Designing a minibinder against ribose-5-phosphate isomerase B

The surface this binder covers on ribose-5-phosphate isomerase B is mostly helical, with small side chains such as alanine, valine and threonine lying among several glutamates. The binder has 81 residues and meets this patch with its third and fourth helices. All structures and binding effects described here are inferred by computation, and none has been measured.

Target sequence: MADFGAVRVYLGSDHAGFELKNLLVAHLTDQGHQVTDIGPAVYDAADDYPAFCIETARRVVADEGSLGIVVGGSGNGEQIAANKVEGARAGLAWSVETATLTREHNHAQIIGLGARMHSAEEATAIVEAFLATPVSPDERHGRRVRQLTDYERTGTPPALPA

Starting binder sequence: RAEELARKILRAVELYAAGDLEGYRREFERFRRFRALFSEAEKEAAEKRLFALLKRGEINGQQLVIAYRAIKYGEFYDPAR

This is the structural model for those sequences.
Amino acid sequence: MADFGAVRVYLGSDHAGFELKNLLVAHLTDQGHQVTDIGPAVYDAADDYPAFCIETARRVVADEGSLGIVVGGSGNGEQIAANKVEGARAGLAWSVETATLTREHNHAQIIGLGARMHSAEEATAIVEAFLATPVSPDERHGRRVRQLTDYERTGTPPALPA
Amino acid sequence: RAEELARKILRAVELYAAGDLEGYRREFERFRRFRALFSEAEKEAAEKRLFALLKRGEINGQQLVIAYRAIKYGEFYDPAR
């Protein structure tokens, strides 16, 4: 039987993303995805986003083929934090369109999502579109992703055009 | 009007889900001509209709992406290719 559309998904948030993260965990589980909730497990208005977001990204990078969602107020800090993990590519997604584009063009394994920016219906659609979209096989996208990976690994920047 | 646009593309999406690629292409072409009669605001409203259906579990994420790209871009999308 096909596990059609089923994805291994890791989610993390801070307090601003707590409620939306929990809603997404429930929704994605109901849809048959393999969901791991990195946390937080309890609401804490004083928590800091980097630990949960970095751990989410670490788990995604260590679990090839999995995807991740990091949720905050705007998603910006969460996306930044995820991108500190070697091998992670986190895009900010604020629409179904941008979620599909970052997956296709940037080969993002993670998206940042802003709980204050979207209704629950829209946020759910953004996440599901990200999960349902394959990376593009177009050589130009892969080439640009390799430039990011090579710089990250070696510290040698790509050459500027003449 | 937005519900009509969403319903029209979802008919094509059901054919895709059933593995009927010829039926999907044929219904998509009918949708594309119908879509040409709609404003950007009406297309956006149809997109939000898809979000509601997704939340209720009436369509899945793949169906959402196919329908969304059809409404927003007029694109005949085949995720298997």
């Amino acid at each position: 039987m096909a596990d059609f559309g089923a994805v291994r998904v890791y989610l993390g948030s801070d307090h601003a993303g707590f409620e939306l993260k929990n809603l997404l965990v429930a929704h994605l589980t109901d849809q048959g995805h393999q969901v791991t909730d990195i946390g937080p497990a309890v609401y804490d208005a004083a928590d800091d986003y980097p630990a949960f977001c970095i751990e989410t990204a670490r788990r995604v990078v260590a679990d090839e083929g999995s995807l991740g969602i990091v949720v905050g107020g705007s998603g910006n800090g969460e996306q930044i934090a995820a991108n500190k993990v070697e091998g992670a590519r986190a895009g900010l997604a604020w629409s179904v369109e941008t979620a599909t584009l970052t997956r296709e063009h940037n080969h993002a394994q993670i998206i940042g999502l802003g709980a204050r920016m979207h209704s629950a219906e829209e946020a759910t659609a953004i996440v599901e579109a990200f999960l349902a979209t394959p990376v593009s096989p177009d050589e130009r996208h892969g080439r640009r992703v390799r430039q990011l990976t090579d710089y990250e690994r070696t510290g040698t920047p790509p050459a500027l055009p003449a | 009007r937005a519900e009509e646009l969403a319903r029209k593309i979802l008919r094509a999406v059901e054919l895709y889900a059933a593995g009927d690629l010829e039926g999907y292409r044929r219904e998509f072409e009918r949708f594309r001509r119908f879509r040409a009669l709609f404003s950007e605001a009406e297309k956006e409203a149809a997109e939000k209709r898809l979000f509601a259906l997704l939340k209720r579990g009436e369509i899945n994420g793949q169906q959402l992406v196919i329908a969304y790209r059809a409404i927003k871009y007029g694109e005949f999308y085949d995720p298997a290719r």

At the start, binder helix 3 lays Phe51 against target Val96, Glu121, Glu122 and Ala125, with binder Leu54 and Lys55 alongside. From helix 4, binder Tyr68, Lys72 and Tyr73 gather around target Glu97, and binder Arg69 forms a salt bridge with target Glu104. A script picks the mutations, all in the binder. Each candidate is built on and compared with the parent sequence, meaning the best design so far.

The first candidate combines p.Phe51Tyr and p.Ala52Ile and is superior by the score. Tyr51 rests on the same target residues as the phenylalanine did, while position 52 only grazes target Glu121 before and after. A hydroxyl may suit a ring lying among glutamates, but the contacts show no clear gain, and neither mutation can take the credit alone. Both enter the parent sequence.

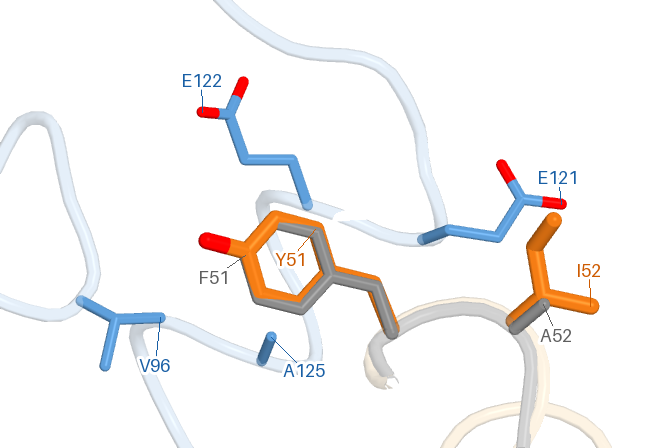
The p.Phe51Tyr and p.Ala52Ile sites with target Val96, Glu121, Glu122 and Ala125, showing old side chains in gray, new ones in orange and target residues in blue. Only one of the repeated predictions is pictured each time, with dashes for its possible hydrogen bonds; the text follows the consensus of the predictions, so the two can differ.

With p.Tyr73Arg in helix 4, the modelled interaction gets weaker. The tyrosine lies against target Glu97 and hydrogen bonds to it, whereas the arginine merely brushes target Glu97, Thr100 and Leu101. An opposite charge near a glutamate apparently cannot replace a well-placed hydrogen bond, and Tyr73 stays.

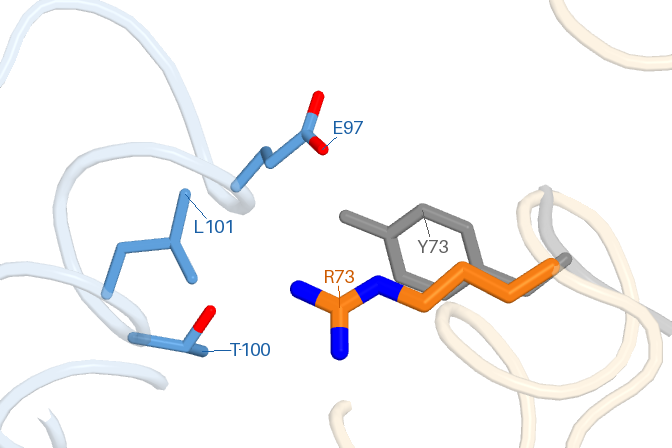
The p.Tyr73Arg mutation beside target Glu97, Thr100 and Leu101.

The p.Gly61Ala candidate is far inferior by the score. Gly61, at the beginning of helix 4, lightly touches target Glu128 and Ala132, and with alanine the binder cannot be placed reliably. There may be no room for a methyl group, or the backbone may need a conformation that favors glycine.

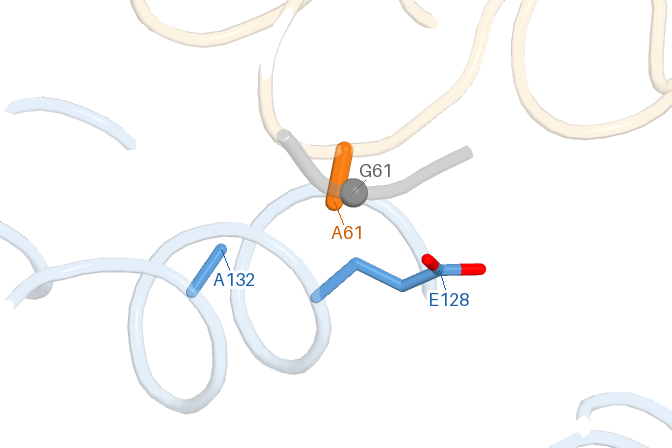
The p.Gly61Ala mutation with target Glu128 and Ala132.

At the same position, p.Gly61Thr makes the modelled interaction much weaker. Again no dependable bound arrangement emerges. Threonine is larger than alanine and branches close to the backbone, so either explanation still fits, and the parent sequence keeps its glycine.

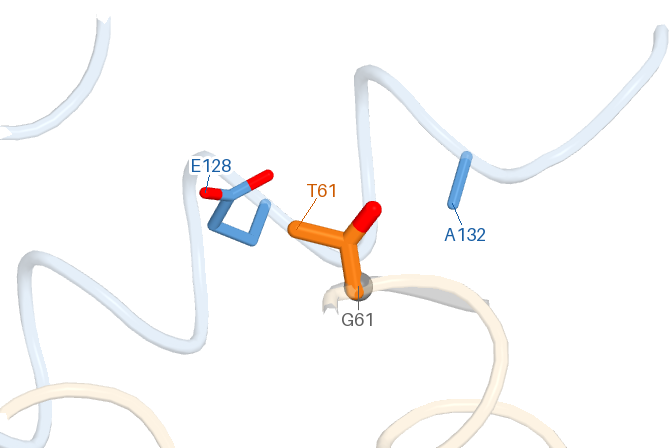
The p.Gly61Thr variant laid onto the parent pose, near target Glu128 and Ala132.

Introducing p.Tyr51Arg in helix 3 gives a candidate that is far inferior by the score. The arginine still lies against target Glu121 and Ala125 and makes a salt bridge with Glu121, but it gives up the ring's contacts with target Val96 and Glu122. Elsewhere, binder Tyr77 gains a hydrogen bond to target Glu104, while binder Lys55 loses its packing against target Thr124. The likely lesson is that broad coverage by a ring is worth more here than the new polar pairings.

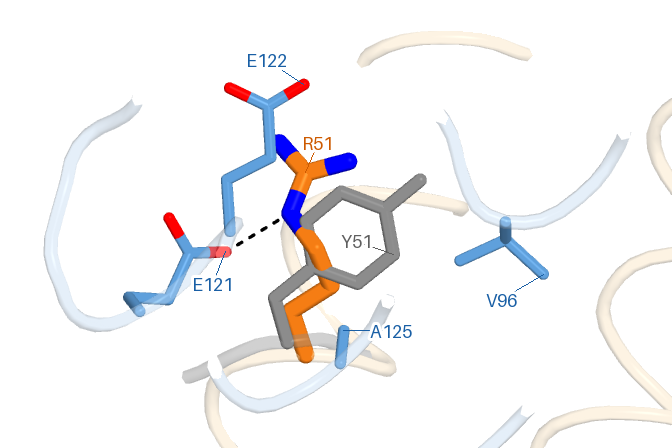
The p.Tyr51Arg mutation among target Val96, Glu121, Glu122 and Ala125.

The modelled interaction gets much weaker with p.Tyr68Met. In helix 4, Tyr68 covers target Val96 and Glu97 and hydrogen bonds to the backbone of Glu97. Methionine retains only the Val96 contact. It offers hydrophobic surface but has neither a flat ring nor a hydroxyl, and this comparison cannot say which is missed more.

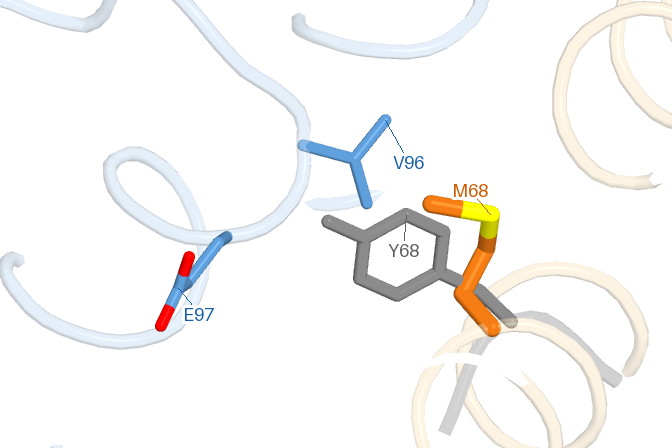
The p.Tyr68Met mutation next to target Val96 and Glu97.

Pairing p.Tyr51Trp with p.Tyr68Gly is far inferior by the score. Both tyrosines normally touch target Val96, and without them the model finds no trustworthy placement. Glycine removes the side chain that bonds to target Glu97 and tends to destabilize helices, which could be explanation enough. Whether position 51 tolerates tryptophan remains open.

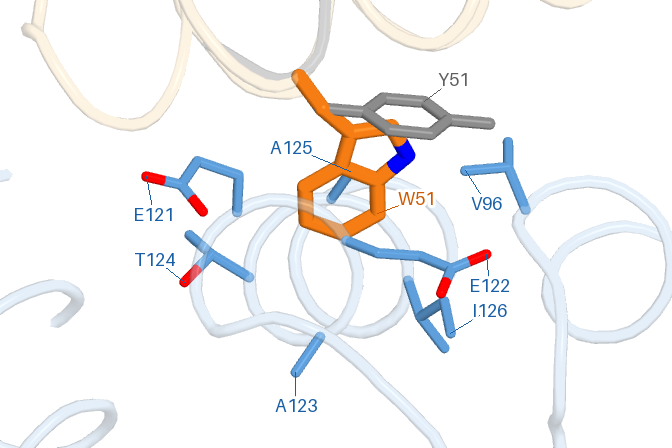
The p.Tyr51Trp mutation overlaid on the parent pose, with target Val96 and Glu121 through Ile126.

When p.Leu64Trp and p.Tyr73Lys are made together, the modelled interaction weakens sharply. In the parent sequence, Leu64 sits on target Ala125 and Tyr73 bonds to target Glu97, but this candidate's placement is too uncertain to read contacts from. Tryptophan could crowd the interface, lysine could forfeit the hydrogen bond, or both.

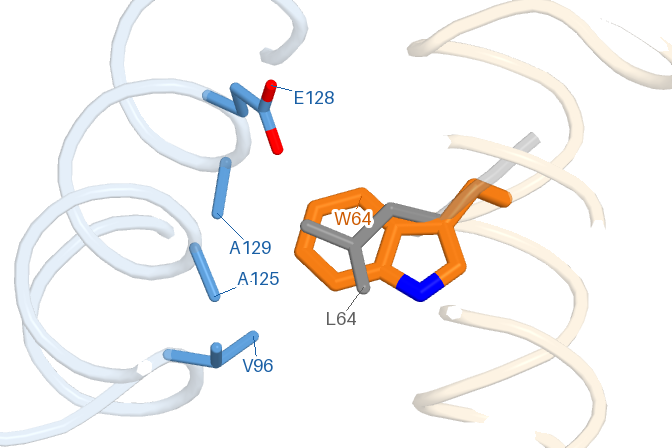
The p.Leu64Trp mutation with target Val96, Ala125, Glu128 and Ala129.

The single mutation p.Leu53Val is superior by the score. Neither leucine nor valine makes a consistent target contact from this helix 3 position, so the contacts do not explain the gain. An effect on the binder's own packing is possible. Val53 joins Tyr51 and Ile52 in the parent sequence.

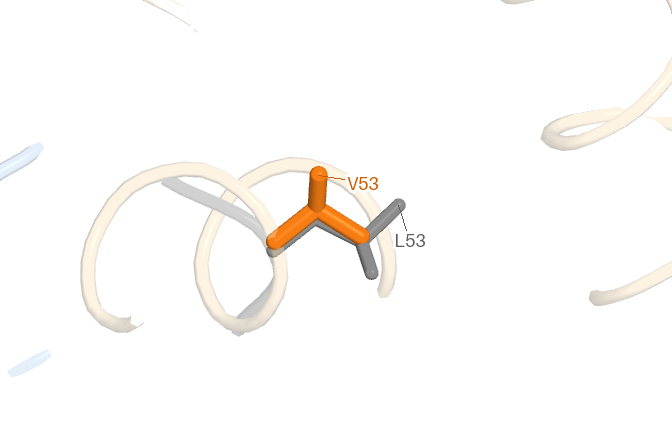
The p.Leu53Val mutation, with no target residue near enough to draw.

A candidate carrying p.Ala36Arg and p.Lys55Phe comes out far inferior by the score. Ala36 in helix 2 has no lasting contact with the target, while Lys55 in helix 3 lies along target Glu121 and Thr124. The double mutant has no reliable bound pose, and this result alone cannot assign the loss to either change.

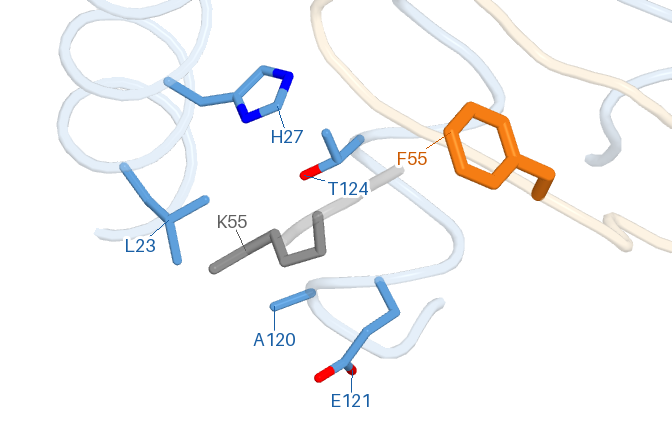
The p.Lys55Phe mutation superimposed on the parent pose, with target Leu23, His27, Ala120, Glu121 and Thr124.

Combining p.Lys55Phe with p.Gln62Val makes the modelled interaction weaker. Phe55 meets target Glu121 and Thr124, as the lysine did. In helix 4, Gln62 skims target Phe4 and Ala132, but valine reaches only Ala132, and binder Lys72 also comes away from target Glu97. These losses may account for the decline, and the pair is not kept.

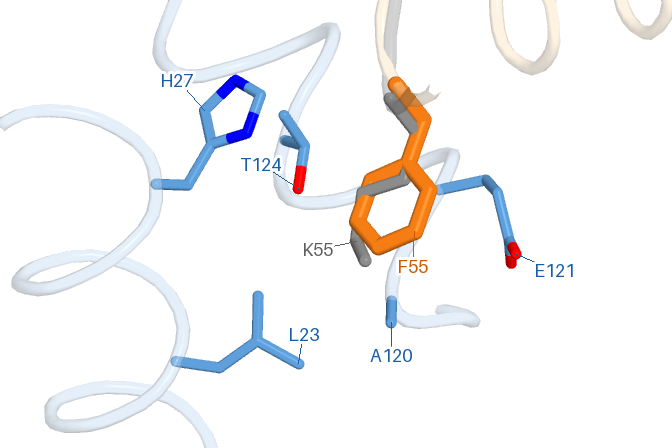
The p.Lys55Phe mutation near target Leu23, His27, Ala120, Glu121 and Thr124.

Together, p.Ile52Thr and p.Leu64Phe are inferior by the score. Position 52 stays marginal at target Glu121, Phe64 adds target Val96 to the leucine's contact with Ala125, and binder Ile59 gains a backbone hydrogen bond to target Gln31. The added contacts do not explain a loss. Crowding by the ring or threonine's poorer fit in a helix might, but the two are not separated.

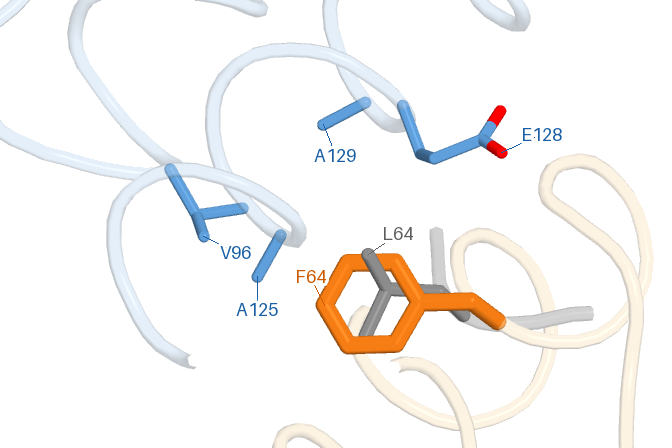
The p.Leu64Phe mutation beside target Val96, Ala125, Glu128 and Ala129.

With p.Tyr51Phe and p.Tyr73His, the candidate is about level by the score, and the parent sequence stands. Phe51 covers the same target residues as tyrosine. His73 keeps the hydrogen bond to target Glu97 but not the packing, while target Thr100 gains a contact from binder Val65 and a hydrogen bond from binder Arg69. This suggests that the ring at 51 and the hydrogen bond at 73 are the useful features, although opposing effects could be cancelling.

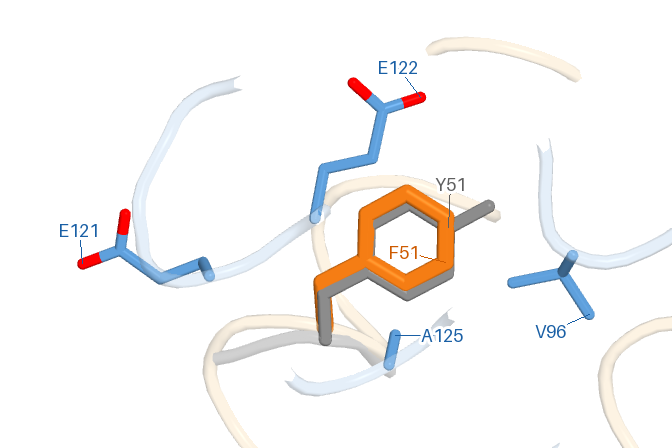
The p.Tyr51Phe mutation with target Val96, Glu121, Glu122 and Ala125.

On its own, p.Lys55Phe makes the modelled interaction stronger. The ring keeps the lysine's contacts with target Glu121 and Thr124 and extends to target Leu23 and Ala120, plausibly burying nonpolar surface that lysine leaves open. Phe55 is carried forward. The earlier losses with this mutation therefore point to its partners, p.Ala36Arg and p.Gln62Val, either in themselves or in combination with it.

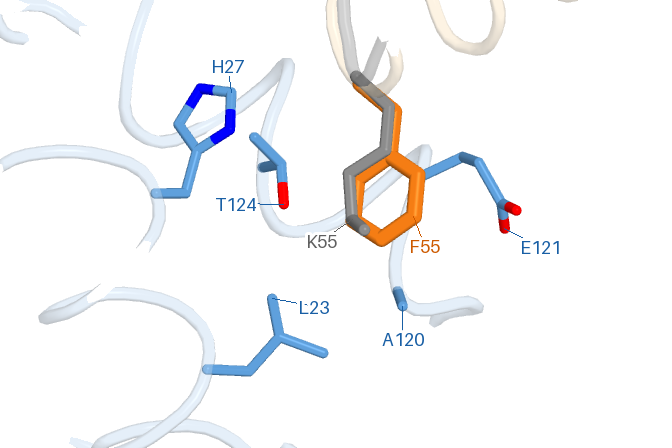
The p.Lys55Phe mutation among target Leu23, His27, Ala120, Glu121 and Thr124.

The p.Asn60Lys candidate is far inferior by the score. Asn60, in the loop between helices 3 and 4, has only a glancing contact with target Gln31, yet lysine leaves the binder without a credible placement. Asparagine often caps the start of a helix, so a structural role is a reasonable guess.

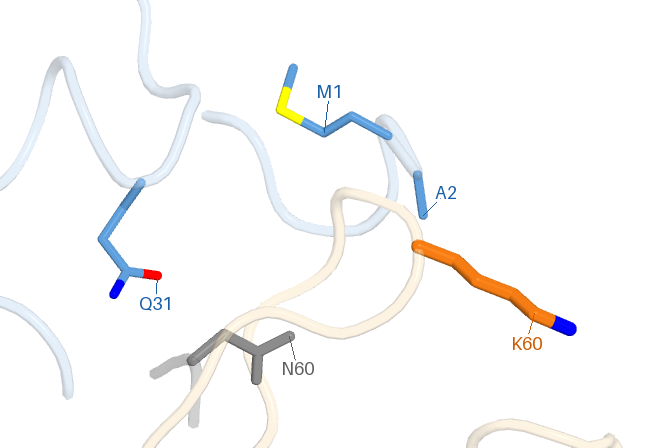
The p.Asn60Lys variant laid onto the parent pose, with target Met1, Ala2 and Gln31.

Making p.Glu14Tyr and p.Lys43Arg together leaves the modelled interaction much weaker. Position 14 is in helix 1 and position 43 in helix 3, and neither engages the target consistently before or after. The contacts offer no explanation for so large a drop.

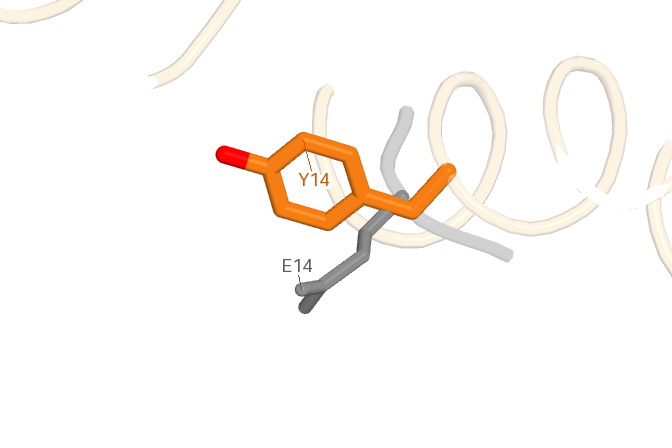
The p.Glu14Tyr mutation, with no target residue within drawing range.

After p.Ala6Val, the modelled interaction is essentially unchanged. This helix 1 position has no stable target contact with either side chain. Binder Leu64 picks up a contact with target Ala129, but without evident benefit, and the parent sequence retains Ala6.

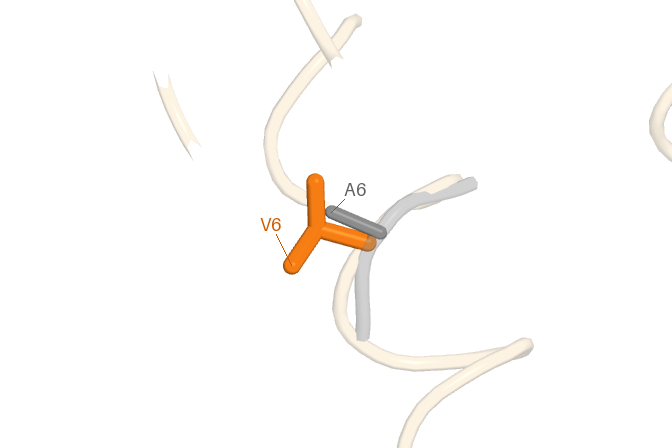
The p.Ala6Val mutation, with no target residue close enough to show.

Taken alone, p.Glu14Tyr is roughly equal to the parent sequence by the score and is not adopted. Like the glutamate, the tyrosine makes no persistent target contact. The earlier large loss thus seems to involve p.Lys43Arg, alone or together with Tyr14, even though lysine to arginine is usually considered conservative.

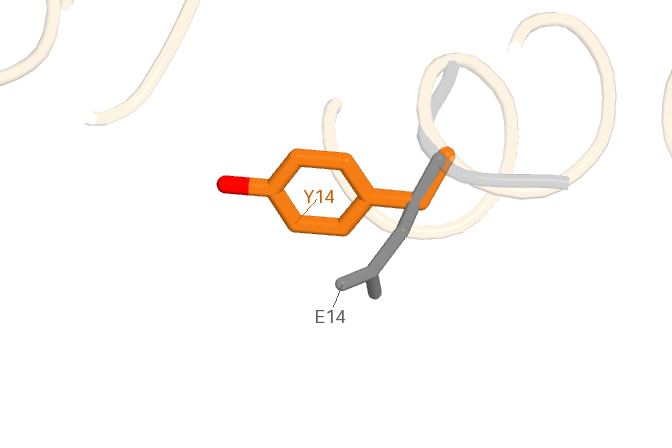
The p.Glu14Tyr site, where no target residue is near enough to appear.

The best design overall carries p.Phe51Tyr, p.Ala52Ile, p.Leu53Val and p.Lys55Phe, all in helix 3. It is far superior to the starting design by the score, and its interface is predicted with confidence.

Final binder sequence: RAEELARKILRAVELYAAGDLEGYRREFERFRRFRALFSEAEKEAAEKRLYIVLFRGEINGQQLVIAYRAIKYGEFYDPAR

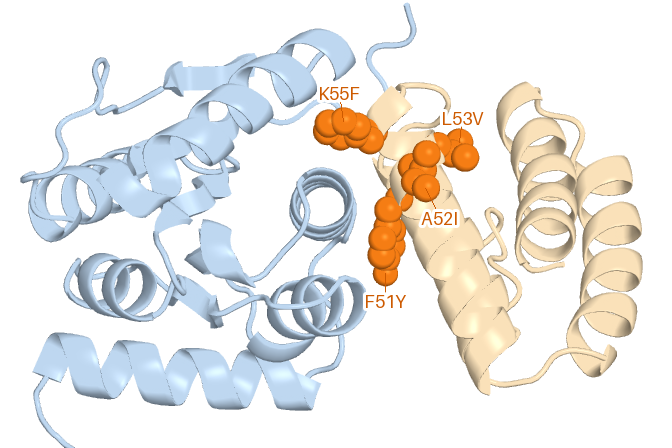
The whole final complex, with the target in pale blue, the binder in pale orange and the side chains that differ from the start as orange spheres.

For this target, the predictions favor aromatic side chains spread over small nonpolar residues and the neighboring glutamates. On binder helix 3, that means tyrosine or probably phenylalanine at 51 over target Val96, Glu121, Glu122 and Ala125, and phenylalanine at 55 reaching target Leu23 and Ala120. On helix 4, they favor tyrosine at 68 against target Val96 and Glu97, and a hydrogen-bonding ring at 73, tyrosine or perhaps histidine, for target Glu97. Binder Ile52 and Val53 belong to the best design without a clear contact explanation.

The rest of the modelled interface places binder Gln62 on target Phe4 and binder Leu64 on target Ala125, and replacements for these were tried only in double mutants, all inferior. Several other contacts were never probed by mutation: binder Leu54 on target Thr124, Ala125 and Glu128, binder Val65 on target Ala129, the backbone hydrogen bond from binder Ile59 to target Gln31, and the salt bridge from binder Arg69 to target Glu104.

The predictions also favor keeping binder Asn60 and Gly61, despite their light contacts, and suggest caution with bulky rings at 64 and arginine at 36 or 43. They argue against trading the binder's rings at 51 and 73 for positive charges simply because the target surface is acidic.